# A nanobody against an AsnC family regulator

A phenylalanine in a loop near the C-terminal end of the sequence was the most distinctive residue of this site, offering a broad aromatic face beside a short hydrophobic strand. The target was an AsnC family transcriptional regulator from Rhizobiaceae, possibly just one domain of it, and the binder was a 113-residue nanobody.

Target sequence: MKNIEFTISVKRPFDGARPDIVSLISDVPDVVVLGGESDYAVDVLVPIEREAQVRSLVEATCDIEESQEFSFLGGIPGR

Starting nanobody: QVQLVESGGGLVQPGRSLRLSCAASGYRLSLYAIAWYRQAPGKQRELVASIVNPDRIEYADSVKGRFTISRDNGKNTVYLQMNSLKPEDTAVYYCNVVARNYWGQGTQVTVSS

This is the structural model for those sequences.
């Protein structure tokens, strides 16, 4: 399965209730959240066949940009 | 509120196998990368294995070929199959939701004659 990493960020300036990014995309099959804060910015792994669906779901409230792949073996998460 | 519960640890002889489970309630594990860590007495916690999806799995060099991480999204559970256990595998094993830095309480694995 071919995947693309994206950073999805809540648009600024923001007035009103902040969107929950993970909630916007949680029903898209095979999308995986890699890190970040759901009311600010998240990094996600998206199957290439789901890219258009993800972009459509977030575009009203968020910016979406392709990002760099990362590895979990690079260290222990922060404490 | 997320709860992660590790289970499946125990005392076993070298060369035996154990299967650890990490089950979540109130949280969909399928949305997140999941990692197993371990911490032996007097040592730093270390990454053992991680899974993003079936095509993106990583292992520490010390466990490659012996341990297998897997996920069952229908049961909202991640597993660590540990084969050919050695005394140096003795540790508390923790499940971690990487994106949220959520940790379970840990399950003790002791490999001893």
């Amino acid at each position: 399965m071919k995947n693309i990493e994206f950073t999805i960020s809540v648009k600024r300036p923001f007035d009103g209730a902040r969107p929950d990014i993970v909630s916007l995309i949680s029903d898209v099959p095979d999308v995986v959240v890699l890190g970040g804060e759901s009311d600010y910015a998240v990094d996600v792994l998206v199957p290439i066949e789901r890219e258009a669906q993800v972009r459509s779901l977030v575009e009203a409230t968020c910016d979406i940009e392709e990002s760099q792949e990362f590895s979990f073996l690079g260290g222990i998460p922060g404490r | 509120q997320v709860q992660l519960v590790e289970s499946g640890g125990g005392l076993v002889q070298p060369g035996r196998s154990l299967r650890l489970s990490c089950a979540a309630s109130g949280y969909r594990l399928s949305l997140y990368a999941i990692a197993w860590y371990r911490q032996a007495p007097g040592k730093q916690r270390e990454l053992v294995a991680s899974i993003v999806n079936p095509d993106r799995i990583e292992y520490a060099d010390s466990v490659k070929g012996r341990f297998t991480i897997s996920r069952d999204n229908g049961k909202n559970t991640v597993y660590l199959q540990m084969n050919s256990l050695k005394p140096e595998d003795t540790a508390v094993y923790y499940c971690n939701v990487v994106a949220r830095n959520y940790w379970g309480q840990g399950t003790q694995v002791t490999v001893s004659s």

All structures and binding outcomes here came from computation, not measurement. Residues are numbered sequentially along each chain, without an antibody numbering scheme.

In the starting model, the nanobody's Val98 rested on that phenylalanine, Phe72. Its Leu31 formed a backbone hydrogen bond with the target's Val33, and its Arg28 and Arg56 made salt bridges to the target's Asp27 and Glu5, respectively. Each variant was built on, and compared with, the best design so far, called the reference.

## Y32D, S50R and N101G

With Y32D, S50R and N101G together, predicted affinity decreased sharply. In the reference, Tyr32 in CDR1 lay against the target's Val33, Ser50 in CDR2 grazed the target's Phe72, and Asn101 in CDR3 had no stable partner. The variant could not be placed with confidence. Introducing charges beside hydrophobic residues may have been costly, but no single replacement could be blamed. The starting design remained the reference.

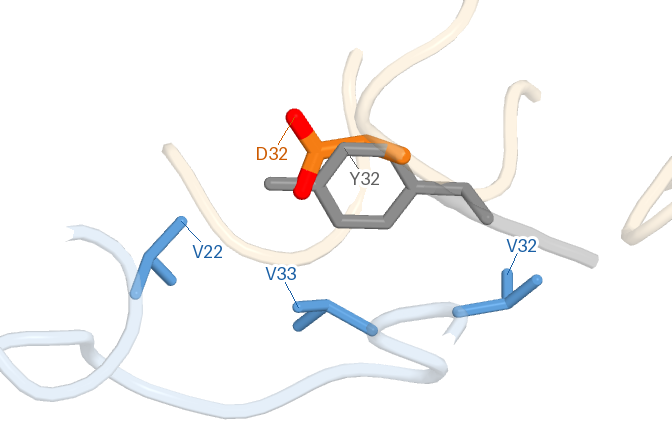
Y32D near the target's Val22, Val32 and Val33, with the old side chain in gray, the new one in orange and target residues in blue. These views use one predicted model apiece and draw its polar contacts as dashes; the discussion ignores those that don't recur across predictions.

## S50G

The S50G variant ranked far higher. Glycine, like serine, only brushed the target's Phe72, and the gains appeared around it. The nanobody's Ala33 formed a backbone hydrogen bond with the target's Val33, while its Ala35 settled against Phe72 and its Val52 reached Phe70. Its Asp55 lost a hydrogen bond to the backbone of the target's Met1.

Removing the small polar side chain probably let the aromatic loop sit closer to the nanobody. This variant became the reference.

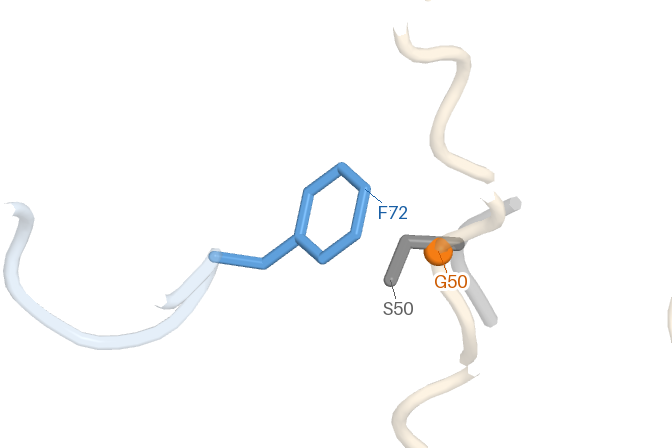
S50G beside the target's Phe72.

## V52R

Predicted affinity was much lower with V52R. Val52 in CDR2 had nestled among the target's Val32, Leu34, Phe70 and Phe72, and with arginine there was no reliable pose. A long, charged side chain was probably hard to accommodate in a hydrophobic cluster that suited a compact valine.

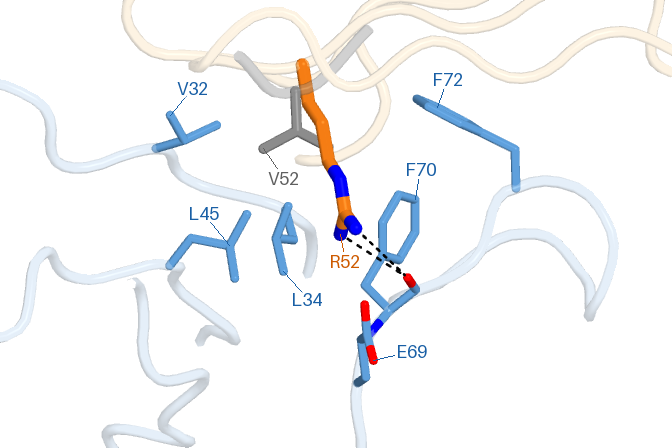
V52R with the target's Val32, Leu34, Phe70 and Phe72.

## Y32E

Y32E on its own ranked far lower. The tyrosine had covered the target's Val33, whereas the glutamate variant yielded no trustworthy arrangement of the chains. A carboxylate prefers water and was presumably a poor substitute for an aromatic ring against valine.

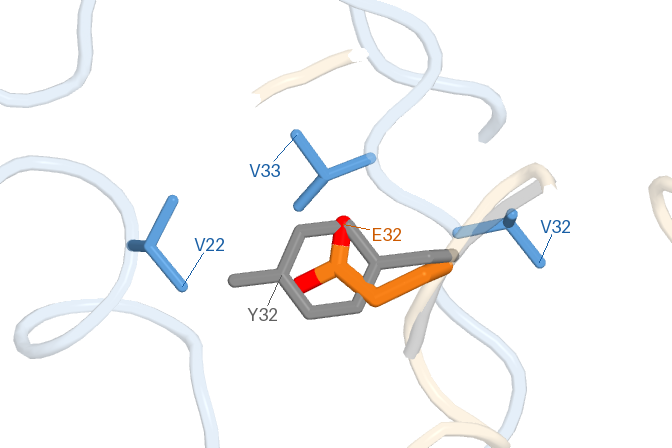
Y32E near the target's Val22, Val32 and Val33.

## A33F

A33F brought a large decrease in predicted affinity. Ala33 in CDR1 had bonded through its backbone to the target's Val33, with its methyl group against Leu34 and Phe72. No convincing complex emerged with phenylalanine. Although its chemistry matched those neighbors, the ring probably needed more room than the close backbone approach allowed.

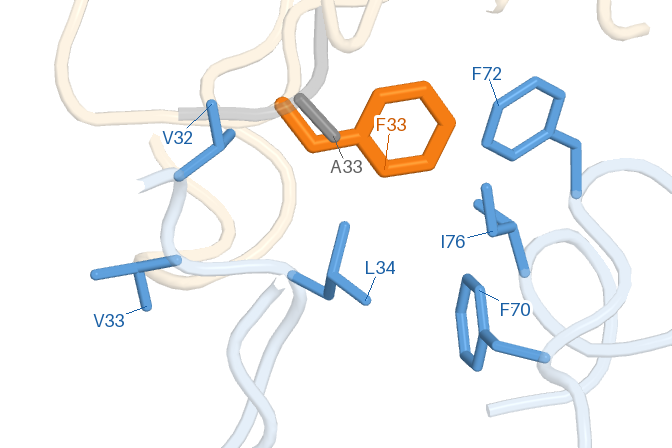
A33F with the target's Val33, Leu34, Phe70 and Phe72.

## S30G, D55E and R56H

Combining S30G, D55E and R56H increased predicted affinity. In CDR1, Ser30 had skimmed the target's Val31 and Val32, and glycine made no lasting contact. In CDR2, Asp55 had lacked a steady partner, while the longer Glu55 lay against the target's Met1 and hydrogen-bonded to its backbone. Arg56 had formed salt bridges with the target's Glu5 and Glu69 and a hydrogen bond to the Phe70 backbone. His56 gave these up and leaned on Phe70.

The salt bridges were thus dispensable in this combination, perhaps because the new contacts compensated. Credit could not be divided among the replacements, and all three were carried into the new reference.

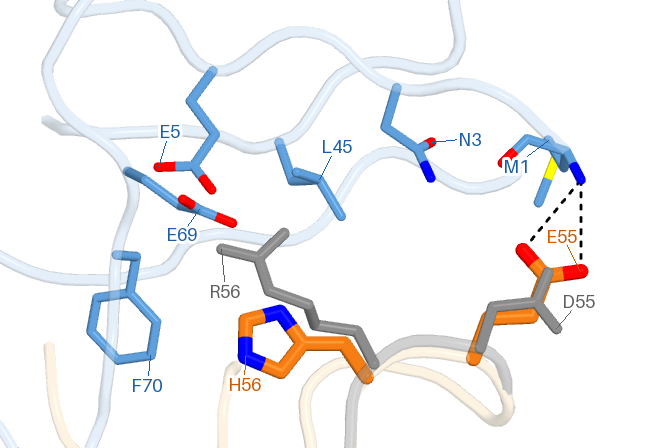
R56H and D55E with the target's Met1, Glu5, Glu69 and Phe70.

## A33I

With A33I, the design ranked much lower. Isoleucine kept alanine's contacts with the target's Leu34 and Phe72 and added Phe70, but the backbone hydrogen bond to Val33 disappeared and the pose shifted. The nanobody's Val52 came away from the target's Val32 and Leu34, and its Glu58 lost a hydrogen bond to Ser71. As with phenylalanine, extra bulk seemed to prevent the close fit that alanine permitted.

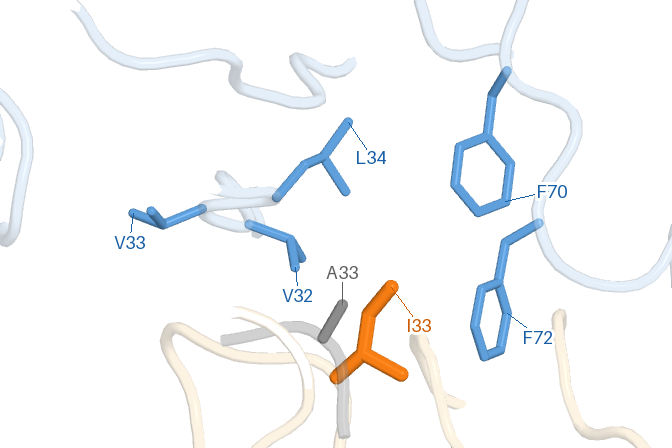
A33I with the target's Val33, Leu34, Phe70 and Phe72.

## I51Y

Predicted affinity decreased with I51Y. Both isoleucine and tyrosine at this CDR2 position made only glancing contact with the target's Phe72, so the contacts did not explain the result.

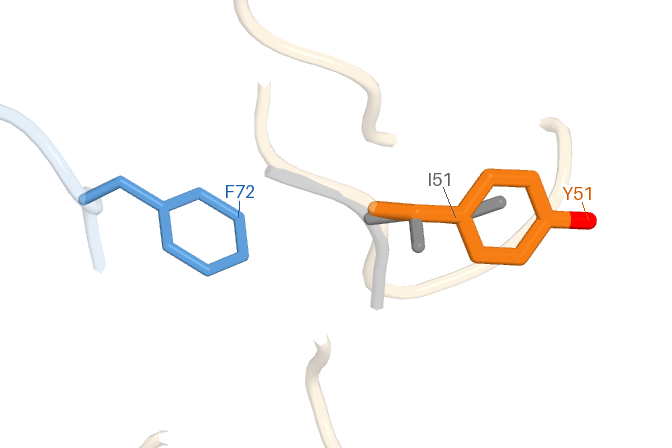
I51Y beside the target's Phe72.

## Y32P

The proline replacement Y32P had a far lower predicted affinity. Tyr32 had rested on the target's Val33, and no dependable pose was found without it. Proline removed the aromatic ring, as glutamate had, and may also have distorted the backbone between the nanobody's Leu31 and Ala33, both of which bonded to the target strand.

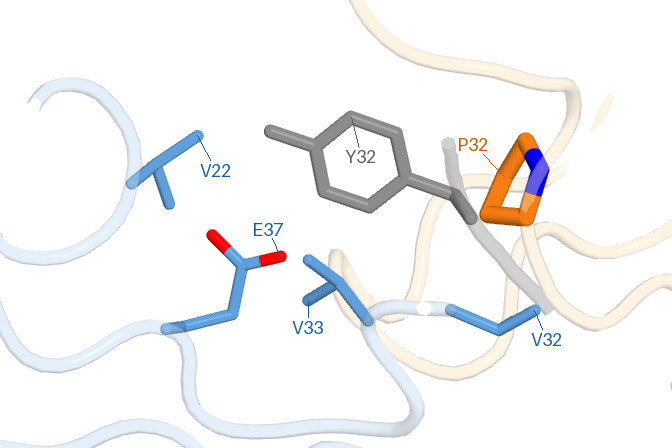
Y32P near the target's Val22, Val32, Val33 and Glu37.

## I34S, A35N and E58F

The variant carrying I34S, A35N and E58F ranked far below the reference. In CDR1, Ile34 had lightly touched the target's Phe72 and Ala35 had packed against it. Ser34 made no steady contact, and Asn35 merely grazed the target's Ile76. In CDR2, Glu58 had hydrogen-bonded to the target's Ser71 and to the backbone of Phe72 and Leu73. Phe58 still touched Phe72 but could not make those bonds.

The pose shifted, bringing the nanobody's His56 against the target's Asn3. Its Ala33 and framework Leu47 left Phe72, and Ala33 also lost its backbone bond to Val33. The grip on the aromatic loop appeared to loosen, though the responsible replacement was not isolated.

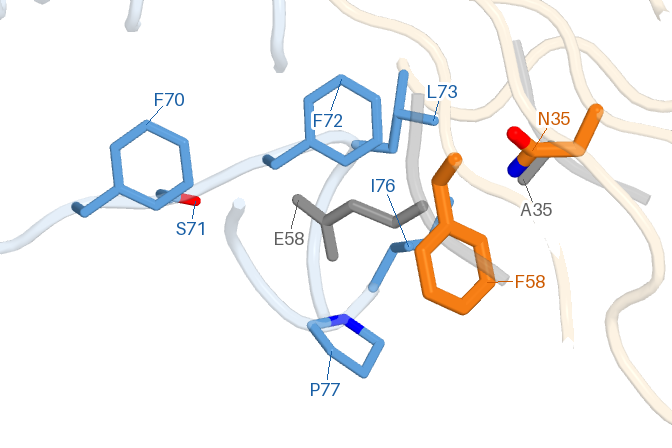
E58F and A35N with the target's Ser71, Phe72, Leu73 and Ile76.

## L31H

For L31H, predicted affinity was lower. Leu31 in CDR1 had packed against the target's Val22, Ser26 and Val33. Histidine kept the Ser26 contact and the backbone bond to Val33 but no longer packed on either valine, and the nanobody's Arg28 lost its hydrogen bond to the Ser26 backbone. A flat, polar ring probably filled this hydrophobic spot less well than leucine.

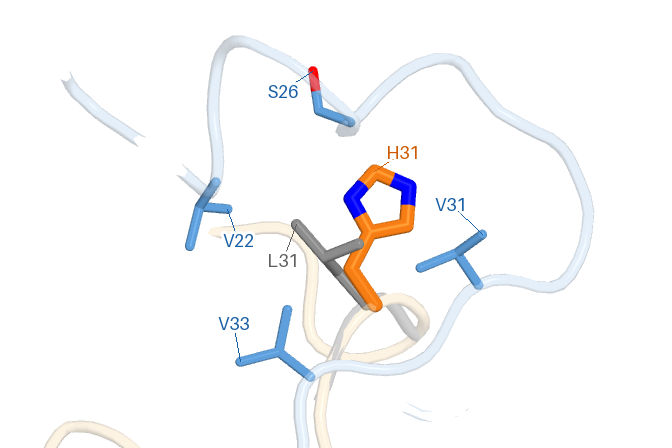
L31H with the target's Val22, Ser26, Val31 and Val33.

## A35D, R100H and N101S

Introducing A35D, R100H and N101S decreased predicted affinity steeply. The nanobody's Ala35 had rested on the target's Phe72, while in CDR3 Arg100 had formed a salt bridge with Glu37 and Asn101 had brushed Gly78 and Arg79. The variant's placement was too uncertain to read contacts from. A charge against the phenyl ring and loss of the salt bridge were both plausible causes.

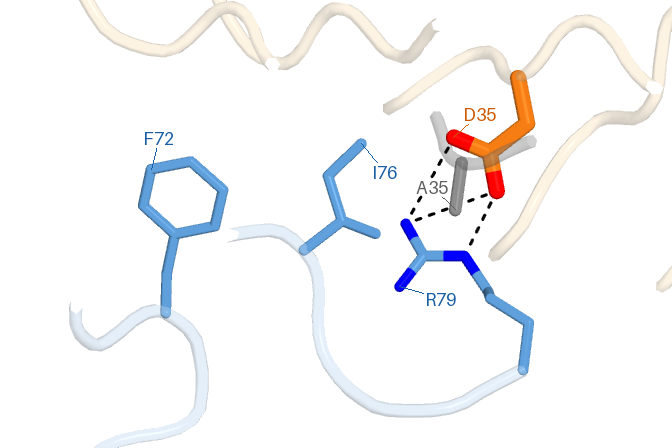
A35D near the target's Phe72, Ile76 and Arg79.

## I51M

I51M ranked lower than the reference. Methionine was as marginal a neighbor of the target's Phe72 as isoleucine had been, leaving no explanation at the interface. Since tyrosine also fared worse, isoleucine may have mattered for the nanobody's own packing.

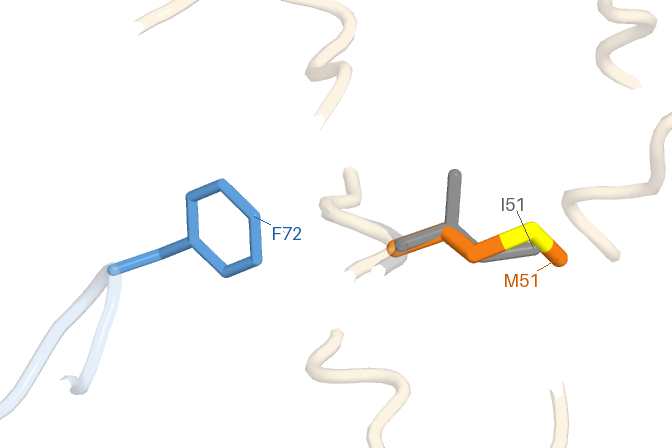
I51M beside the target's Phe72.

## V52Y, N53T and N101W

Together, V52Y, N53T and N101W gave a much lower predicted affinity. The nanobody's Val52 had occupied the target's hydrophobic cluster, its Asn53 had just reached Asn3 and Leu45, and its Asn101 had skirted Gly78 and Arg79. No pose could be assigned confidently. Crowding at position 52 would be consistent with the arginine result, but the other replacements may have contributed.

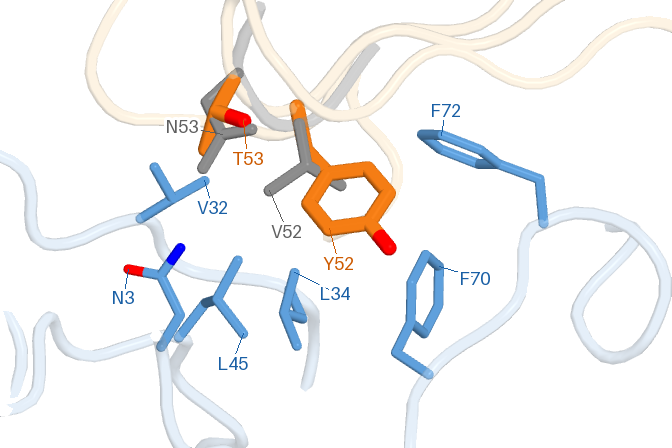
V52Y and N53T with the target's Asn3, Val32, Leu34, Leu45, Phe70 and Phe72.

## G50Y

Predicted affinity decreased greatly with G50Y. Where glycine had just touched the target's Phe72, tyrosine packed against Leu73, and the nanobody's Arg100 gained a hydrogen bond to the Gly36 backbone. However, the nanobody's Ala35 and Leu47 both lost Phe72, and its Ala33 lost the backbone bond to Val33. This undid much of what S50G had brought, suggesting that the value of glycine lay in the space it left.

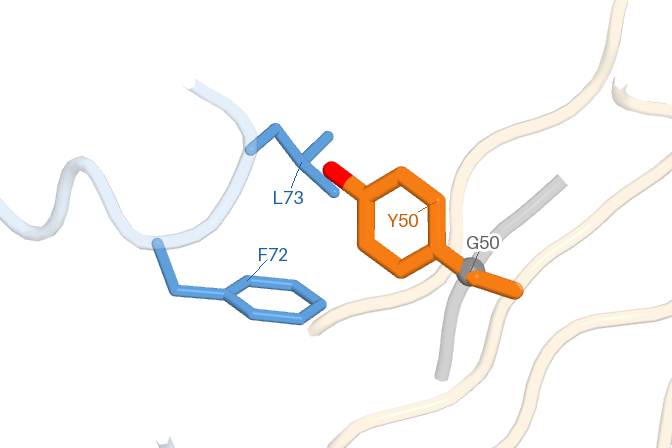
G50Y with the target's Phe72 and Leu73.

## R28H, A33F and A99N

The combination of R28H, A33F and A99N ranked far lower. Arg28 in CDR1 had engaged the target's Asp27 and the Ser26 backbone, Ala33 had fitted against Val33, Leu34 and Phe72, and Ala99 in CDR3 had lain on Gly35. The model offered no credible pose. A33F alone had already caused a large decrease, so little could be concluded about the other two replacements.

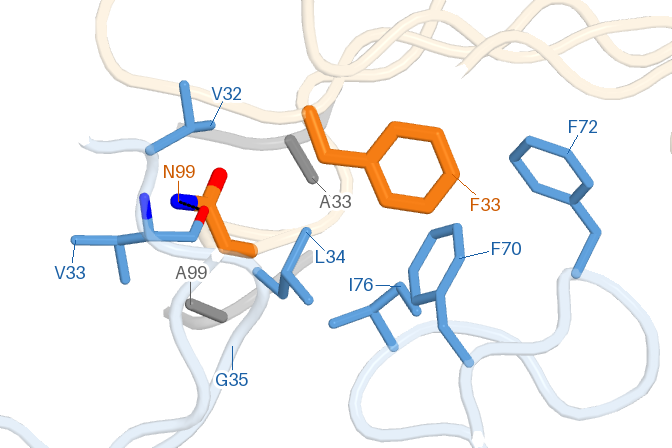
A33F and A99N with the target's Val33, Leu34, Gly35 and Phe72.

## The resulting design

The best design carried S30G, S50G, D55E and R56H. It ranked far higher than the starting nanobody, with moderate confidence in its predicted interface.

Final nanobody: QVQLVESGGGLVQPGRSLRLSCAASGYRLGLYAIAWYRQAPGKQRELVAGIVNPEHIEYADSVKGRFTISRDNGKNTVYLQMNSLKPEDTAVYYCNVVARNYWGQGTQVTVSS

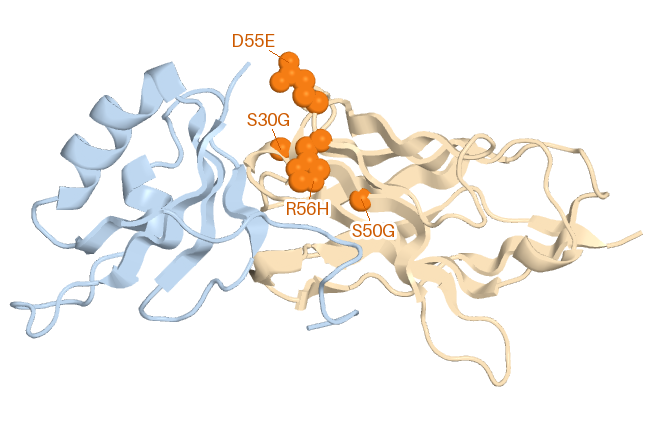
The final complex, with the target in pale blue, the nanobody in pale orange and side chains that differ from the start as orange spheres.

## What the target wants from a binder

The predictions favored a close fit around the target's Phe72 and the strand containing Val33. On the nanobody, that meant glycine at 50, alanine at 33 and a compact valine at 52, with Ala35, Leu47 and Val98 completing the hydrophobic surround. Leu31 and Tyr32 covered the target's Val33 while the backbone at positions 31 and 33 bonded to it. Isoleucine was preferred at 51 despite making little contact.

The favored polar contacts ran from the nanobody's Arg28 to the target's Asp27, from Arg100 to Glu37, from Glu55 to Met1 and from Glu58 to the Ser71–Leu73 loop, with His56 resting on Phe70. These positions were changed only in combinations, so their individual importance remained uncertain.

The predictions disfavored added bulk at nanobody positions 33, 50 and 52, charged or polar side chains in place of Leu31, Tyr32 or Val52, and proline at 32. Larger side chains that won a contact of their own did not pay when they cost the backbone pairing and the packing around it.